# Sequence variants of a minibinder against CheW

The target is chemotaxis protein CheW from Bacillota.

Target sequence: MKNNDNQYVIFKLEEEFYGININYVQTIEKMTEITRVPKTESYIKGVINLRGEIVPVIDLRKRFNLGIKEYDKDARIIVNKIEDVLIGFIVDSASEVKDINQEDIDYNIVDDSFSEGFIKGIGKIEDRVIILIDVYKILNMND

Starting binder sequence: NPADNYAYAEEEKKILRFFDLEAGEWLTVDMILRTLFDEDGEVIAYVVDLDGVPYEIDDKELFESFLRSLAVIYQGEIQ

Here is the predicted structure of the unmutated complex.
Amino acid sequence: MKNNDNQYVIFKLEEEFYGININYVQTIEKMTEITRVPKTESYIKGVINLRGEIVPVIDLRKRFNLGIKEYDKDARIIVNKIEDVLIGFIVDSASEVKDINQEDIDYNIVDDSFSEGFIKGIGKIEDRVIILIDVYKILNMND
Amino acid sequence: NPADNYAYAEEEKKILRFFDLEAGEWLTVDMILRTLFDEDGEVIAYVVDLDGVPYEIDDKELFESFLRSLAVIYQGEIQ
């Protein structure tokens, strides 16, 4: 089978580039109507209906304790599948897939920011810095 | 719309229990799980009701997937 461990979906939050390993990504959707779910943390925006599939969505800006922004036309929902669980991440934009070689990833993260706990490493491609996220930490899942 | 055009339903009451970090205490969401049937006894949809808000799902596997996702986003347990 094809090994996609080096491929990342690139997305933006504020002015920063982030990457999520493509093996988690099921699809990328435009913003659609989000229905509230009761008594969740604020970063849980609610659920979306994808052709009969009800998928919870997380506002990644809020999860990372970043500034508030209304969703514009570039906003996307990255739908992820993690151990048979579907969860969407709302991001400012998502339009690229890039290869990032292991040799170009720095896993030794030293950062005091709130979002540091959600970061797996820092990738460098061309003249860009890509912040690689840890999906399990974002979802408080064990693995 | 199956929720408007079903013959009968079977219900199961559950509780989603989770720790609310902001409040510093355990909270619950009341869950009602409904299976909707046609006149022939065939399943046509599933409904998850959370504190009175219904979510309709067409397929059993998608319904079970949604329940798993609820446990994840609440960091809680369905009882």

All structures and binding effects here come from computational prediction, not measurement.

## 1. Does Y55I/Y74Q weaken or strengthen the binder's grip?

Prediction: It weakens it greatly.

In the starting sequence, strand residue Y55 hydrogen-bonds to the backbone of target R36 and rests against V37 and V47. The binder's helical Y74 bonds to the backbone of target P38 and contacts V37, P38 and T40. The mutant loses both rings and their hydroxyls, and cannot be placed reliably on CheW. The start remains the parent sequence.

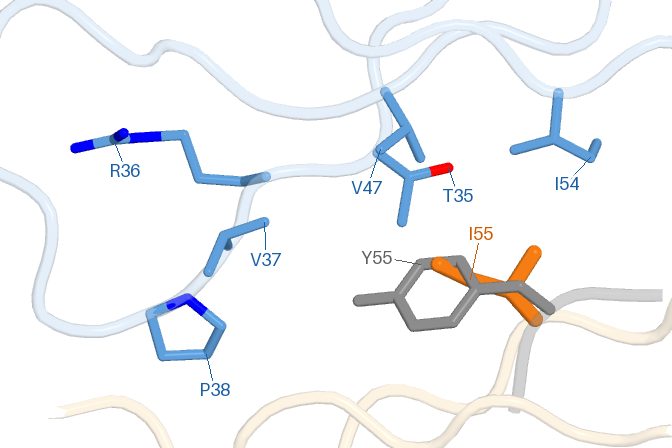
Y55I near target R36, V37 and V47, with the old side chain gray, the new one orange and target residues blue. Each close-up shows one of several predicted models, with close polar atoms joined by dashes; the discussion ignores those that don't recur across predictions.

## 2. Does E42D disrupt association with the target?

Prediction: No, association is essentially unaffected.

Binder position 42 lies in a loop, where neither glutamate nor the shorter aspartate makes steady contact with CheW. The parent sequence keeps E42.

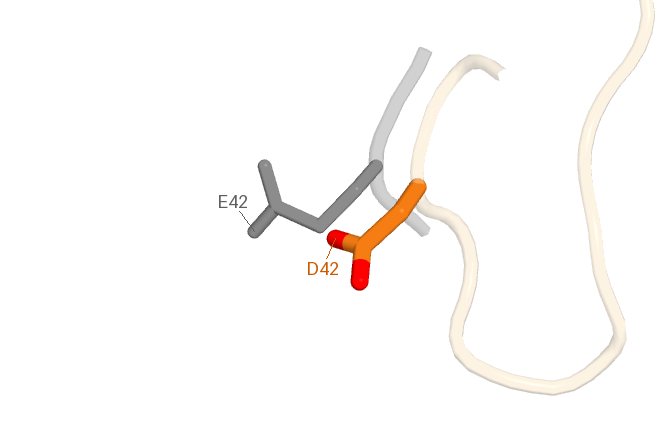
E42D, with no target residue close enough to draw.

## 3. I57Q/Y74W would impair recognition of the target. True?

Prediction: True, recognition would be severely impaired.

Binder I57, on a strand, lies against target I54. Glutamine makes that side chain polar, while tryptophan removes the binder's Y74 hydroxyl. No dependable complex emerges, and this pair alone cannot assign blame. Neither mutation is kept.

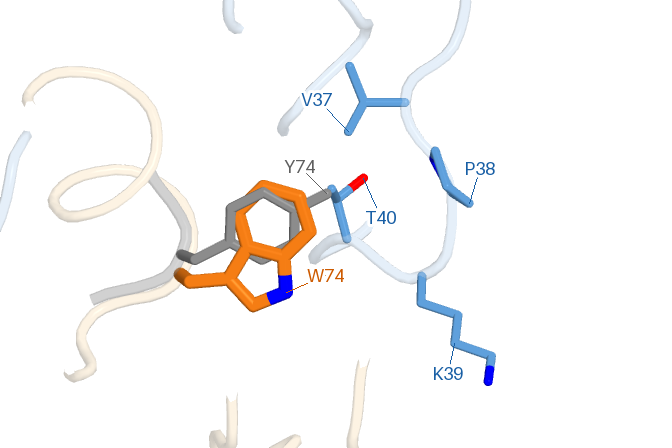
Y74W beside target V37, P38, K39 and T40.

## 4. Does Y74W alone loosen or tighten the grip?

Prediction: It loosens it sharply.

Even with binder I57 intact, the binding arrangement is uncertain. Tryptophan is aromatic, but probably cannot reproduce tyrosine's hydrogen bond to the target's P38 backbone. Y74 stays.

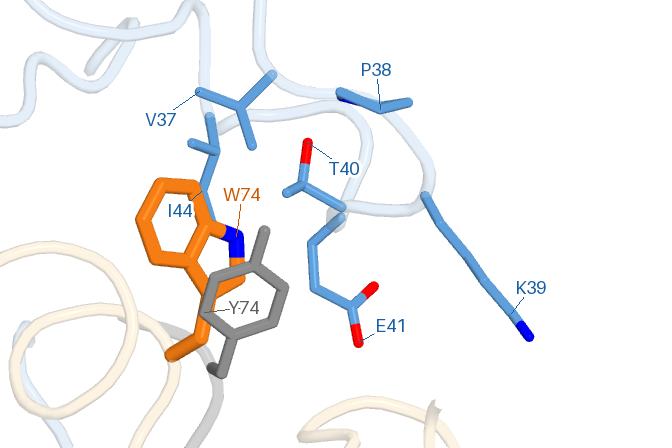
Y74W with target residues V37 through E41 and I44.

## 5. Does L62F/I73L disrupt association?

Prediction: No, association is about the same.

Both helix positions stay hydrophobic and keep their partners: F62 touches target E53 and adds G52, while L73 still meets target I44 and P56. Elsewhere, some packing is gained and some lost, and binder Q75 gives up its hydrogen bond to target N140. The parent sequence is unchanged.

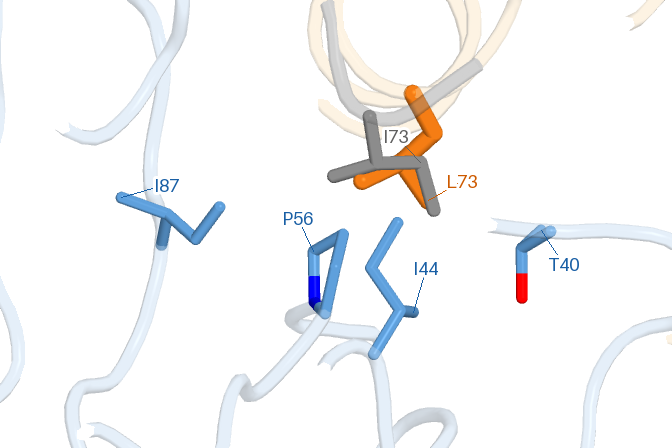
I73L among target T40, I44, P56 and I87.

## 6. Is it true that F66Y would impair recognition?

Prediction: Not true; recognition holds steady.

Either ring on the binder's helix covers target V47 and I54, although the binder shifts. Its loop residues L21 and E22 gain hydrogen bonds to target E41 and S42, while its Y55 and I57 lose contacts. These changes may cancel out. F66 is retained.

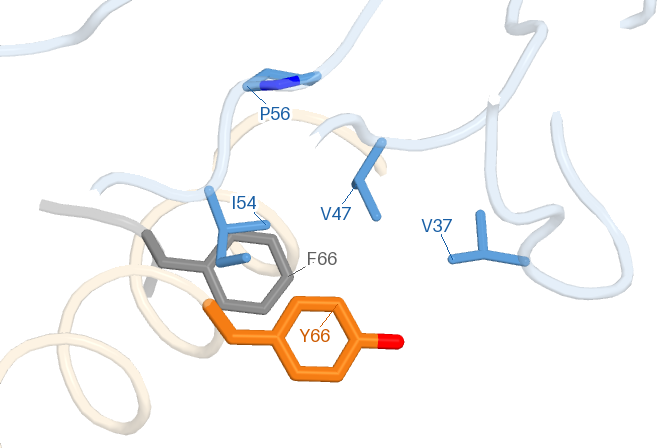
F66Y near target V37, V47, I54 and P56.

## 7. Does D51Y/I73V weaken or strengthen the hold on CheW?

Prediction: It weakens it.

Binder loop residue D51 forms a salt bridge with target K39. Tyrosine touches P38 and K39 but offers no negative charge. On the helix, the smaller V73 keeps target P56 and trades I44 for I87. Either change could be costly, and both are dropped.

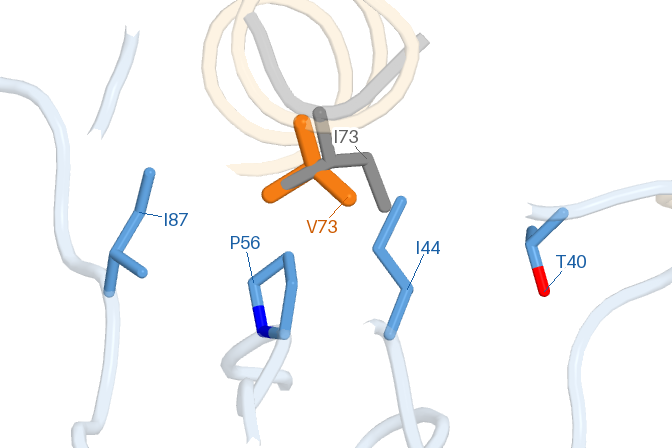
I73V among target T40, I44, P56 and I87.

## 8. Does F18W/F66K disrupt association?

Prediction: Yes, drastically.

Binder strand residue F18 normally leans on target K39, and binder F66 covers target V47 and I54. The mutant has no trustworthy bound structure. Putting a charged lysine on that hydrophobic patch is a plausible cause, though the bulkier W18 may contribute. The parent sequence stands.

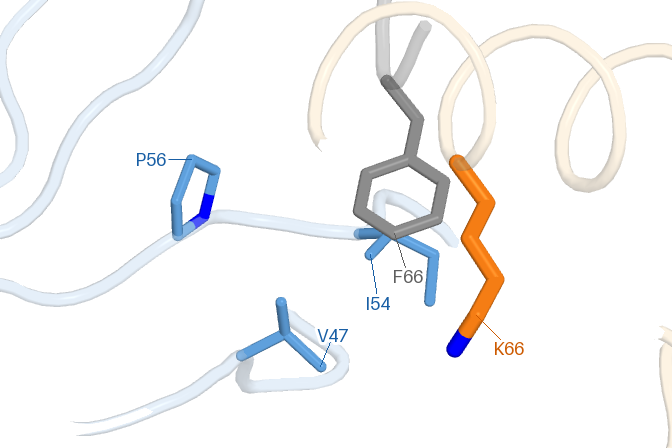
F66K near target V47, I54 and P56.

## 9. V29W/Y74T would impair recognition. True?

Prediction: True, and by a wide margin.

Binder V29, a strand residue touching target K39, becomes much larger. Threonine at binder position 74 is probably too short to reach the target's P38 backbone. The complex is too uncertain to show new contacts, and neither mutation carries forward.

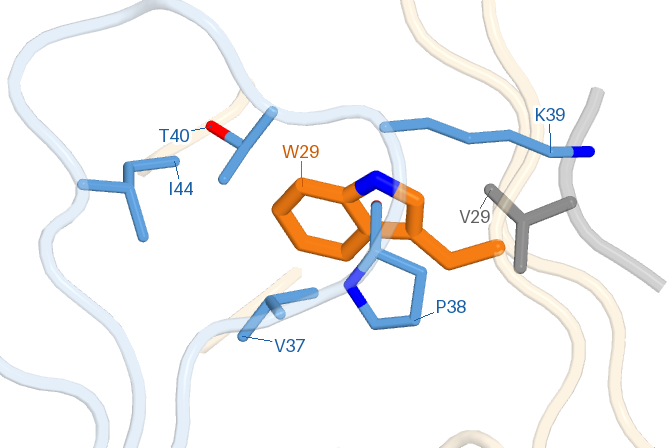
V29W near target V37, P38, K39, T40 and I44.

## 10. Does Y74R weaken or strengthen the grip?

Prediction: It weakens it greatly.

Arginine is long and can donate hydrogen bonds, yet the mutant finds no convincing placement. A flexible, charged chain seems a poor substitute for a rigid ring against target V37, P38 and T40. Y74 stays.

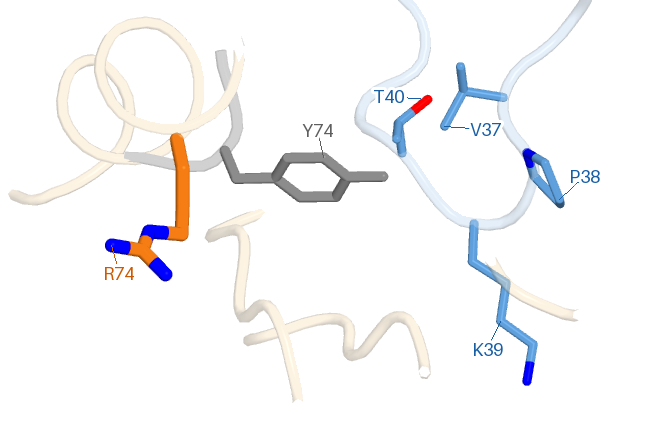
Y74R beside target V37, P38, K39 and T40.

## 11. Does R68M disrupt association?

Prediction: Yes, association is weakened.

From the binder's helix, R68 hydrogen-bonds to the backbone of target D84. Methionine cannot donate that bond and makes no lasting target contact, which likely explains the decline. R68 is retained.

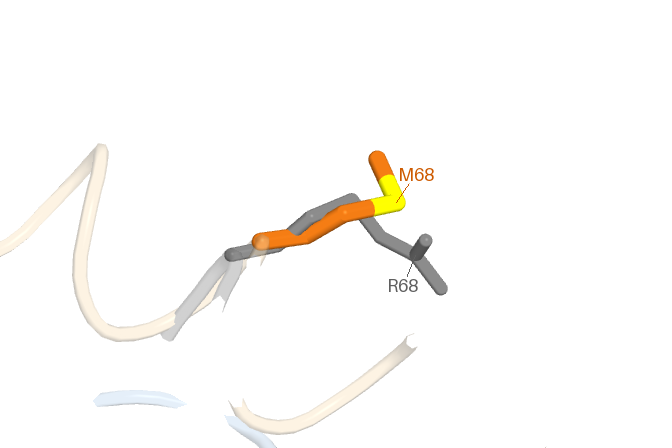
R68M, with the old binder overlaid on the new pose and no target residue close enough to draw.

## 12. Is it true that L21Q would impair recognition?

Prediction: Not true; recognition would improve.

Binder loop residue L21 only grazes target E41, whereas Q21 forms a backbone hydrogen bond with it. A polar residue may help the loop settle beside this charged part of CheW. The L21Q mutant becomes the parent sequence.

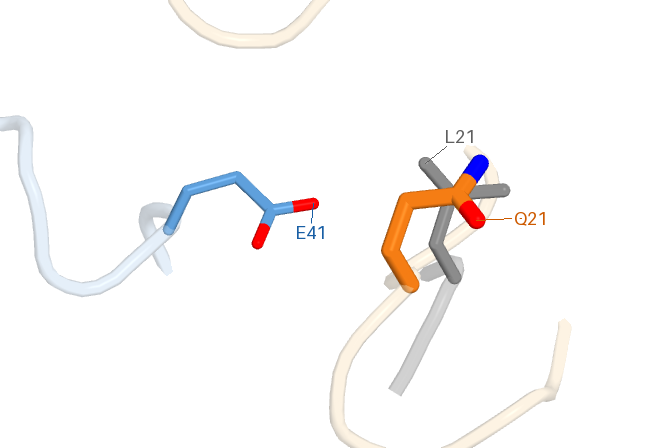
L21Q beside target E41.

## 13. Does D51E/Y55L loosen or tighten the grip?

Prediction: It tightens it.

Binder E51 preserves the salt bridge to target K39 and the contact with P38. Binder L55 keeps target V47 but gives up V37 and the bond to R36, so that bond appears dispensable here. The helix gains packing against target P56 and I87, and its S65 replaces R68 in bonding to target D84. Neither mutation can take sole credit, and both join the parent sequence.

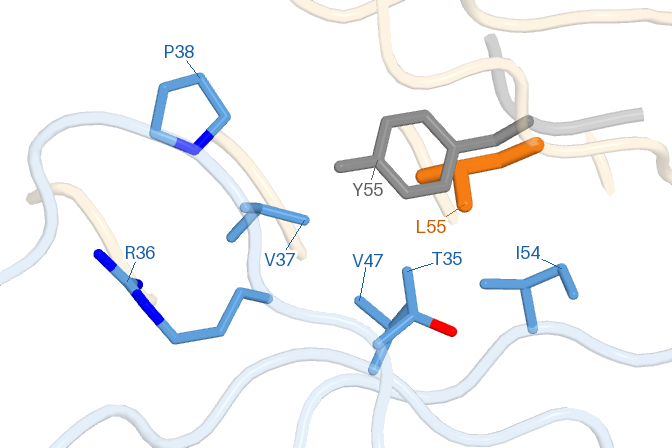
Y55L near target R36, V37, V47 and I54.

## 14. Does Y74F disrupt association?

Prediction: Yes, severely.

Phenylalanine lacks only tyrosine's hydroxyl. The ring still touches target T40 and adds I44, but loses both its packing and its hydrogen bond with P38. Binder F18 and T28 also lose their contacts with target K39. This suggests that the hydroxyl anchors the binder to the whole target loop. The parent sequence keeps Y74.

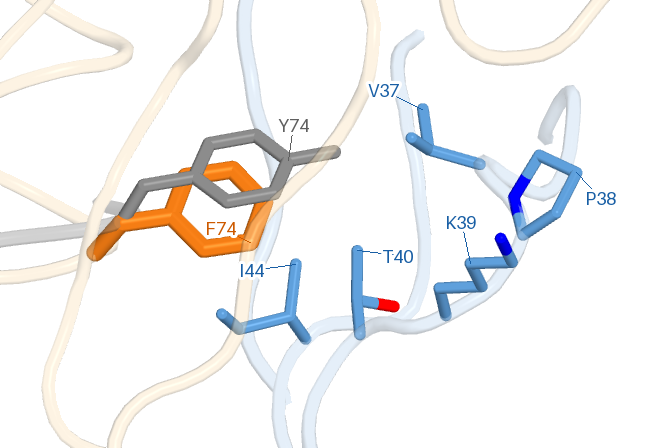
Y74F with target V37, P38, K39, T40 and I44.

## 15. L62S/S65T would impair recognition. True?

Prediction: Not true; recognition would get better.

The contacts of these two helix residues do not explain the gain. S62 only brushes target E53, where leucine packed, and T65 skims target D84 and L86 without serine's hydrogen bond. The benefit may be indirect: binder D58 gains a backbone-to-backbone bond with target G52, binder L55 reaches target I54, and binder R68 regains its bond to target D84. Both mutations are carried forward.

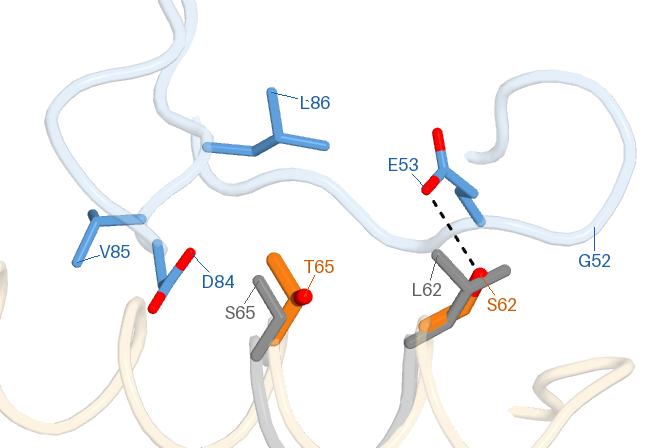
L62S and S65T near target G52, E53, D84, V85 and L86.

## 16. Does L55F/I57L weaken or strengthen the grip?

Prediction: Neither; the grip is essentially unchanged.

On the binder's strand, F55 keeps target V47 and exchanges I54 for T35 and V37, while L57 still meets target I54. Binder D58 loses target G52, and binder F66 loses target P56, perhaps offsetting the ring's wider reach. The pair is not adopted.

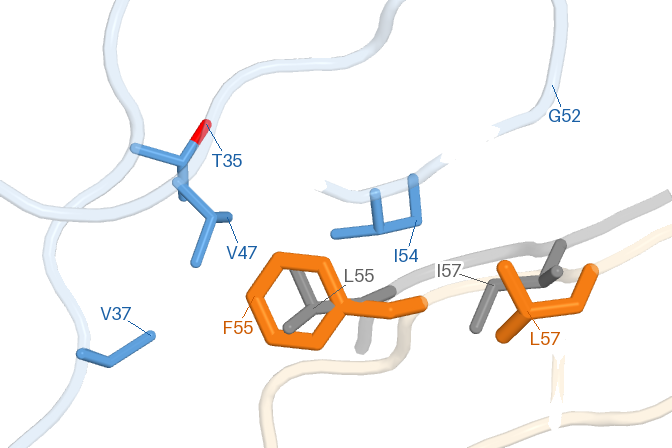
L55F and I57L near target T35, V37, V47, G52 and I54.

## What does CheW want from a binder?

The best design carries L21Q/D51E/Y55L/L62S/S65T and is predicted to bind far better than the start, with a confidently modelled interface.

Final binder sequence: NPADNYAYAEEEKKILRFFDQEAGEWLTVDMILRTLFDEDGEVIAYVVDLEGVPLEIDDKESFETFLRSLAVIYQGEIQ

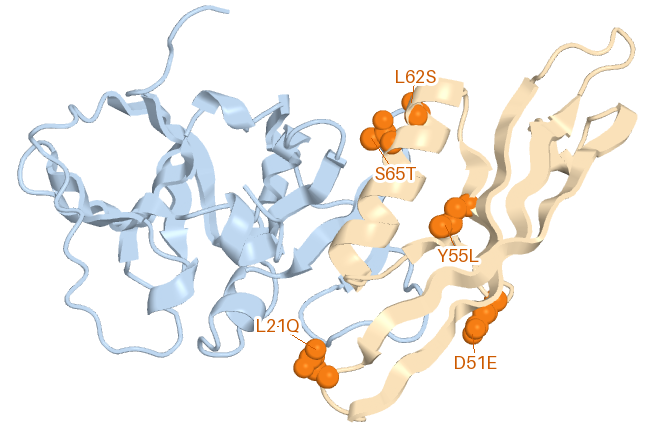
The final complex, with the target pale blue, the binder pale orange and side chains that differ from the start shown as orange spheres.

Above all, the predictions favor tyrosine at binder position 74, bonded to the target's P38 backbone. Phenylalanine, tryptophan and arginine each cause a large predicted loss on their own. Along the same target loop, the favored design has an acidic residue at binder position 51 to pair with K39, and glutamine at binder position 21 near E41.

The target's hydrophobic surface, including I44, V47, I54, P56 and I87, is met by nonpolar binder residues at 55, 57, 66, 72 and 73. Several similar side chains are tolerated here, including tyrosine at 66. Nearby, the predictions favor arginine at binder position 68 to reach the target's D84 backbone, and the small polar binder pair S62 and T65.

They argue against replacing Y74 or removing the hydrogen-bond donor at binder position 68. Losing the charge at 51, shrinking 73 and placing lysine at 66 also look risky, though each appears only alongside another mutation.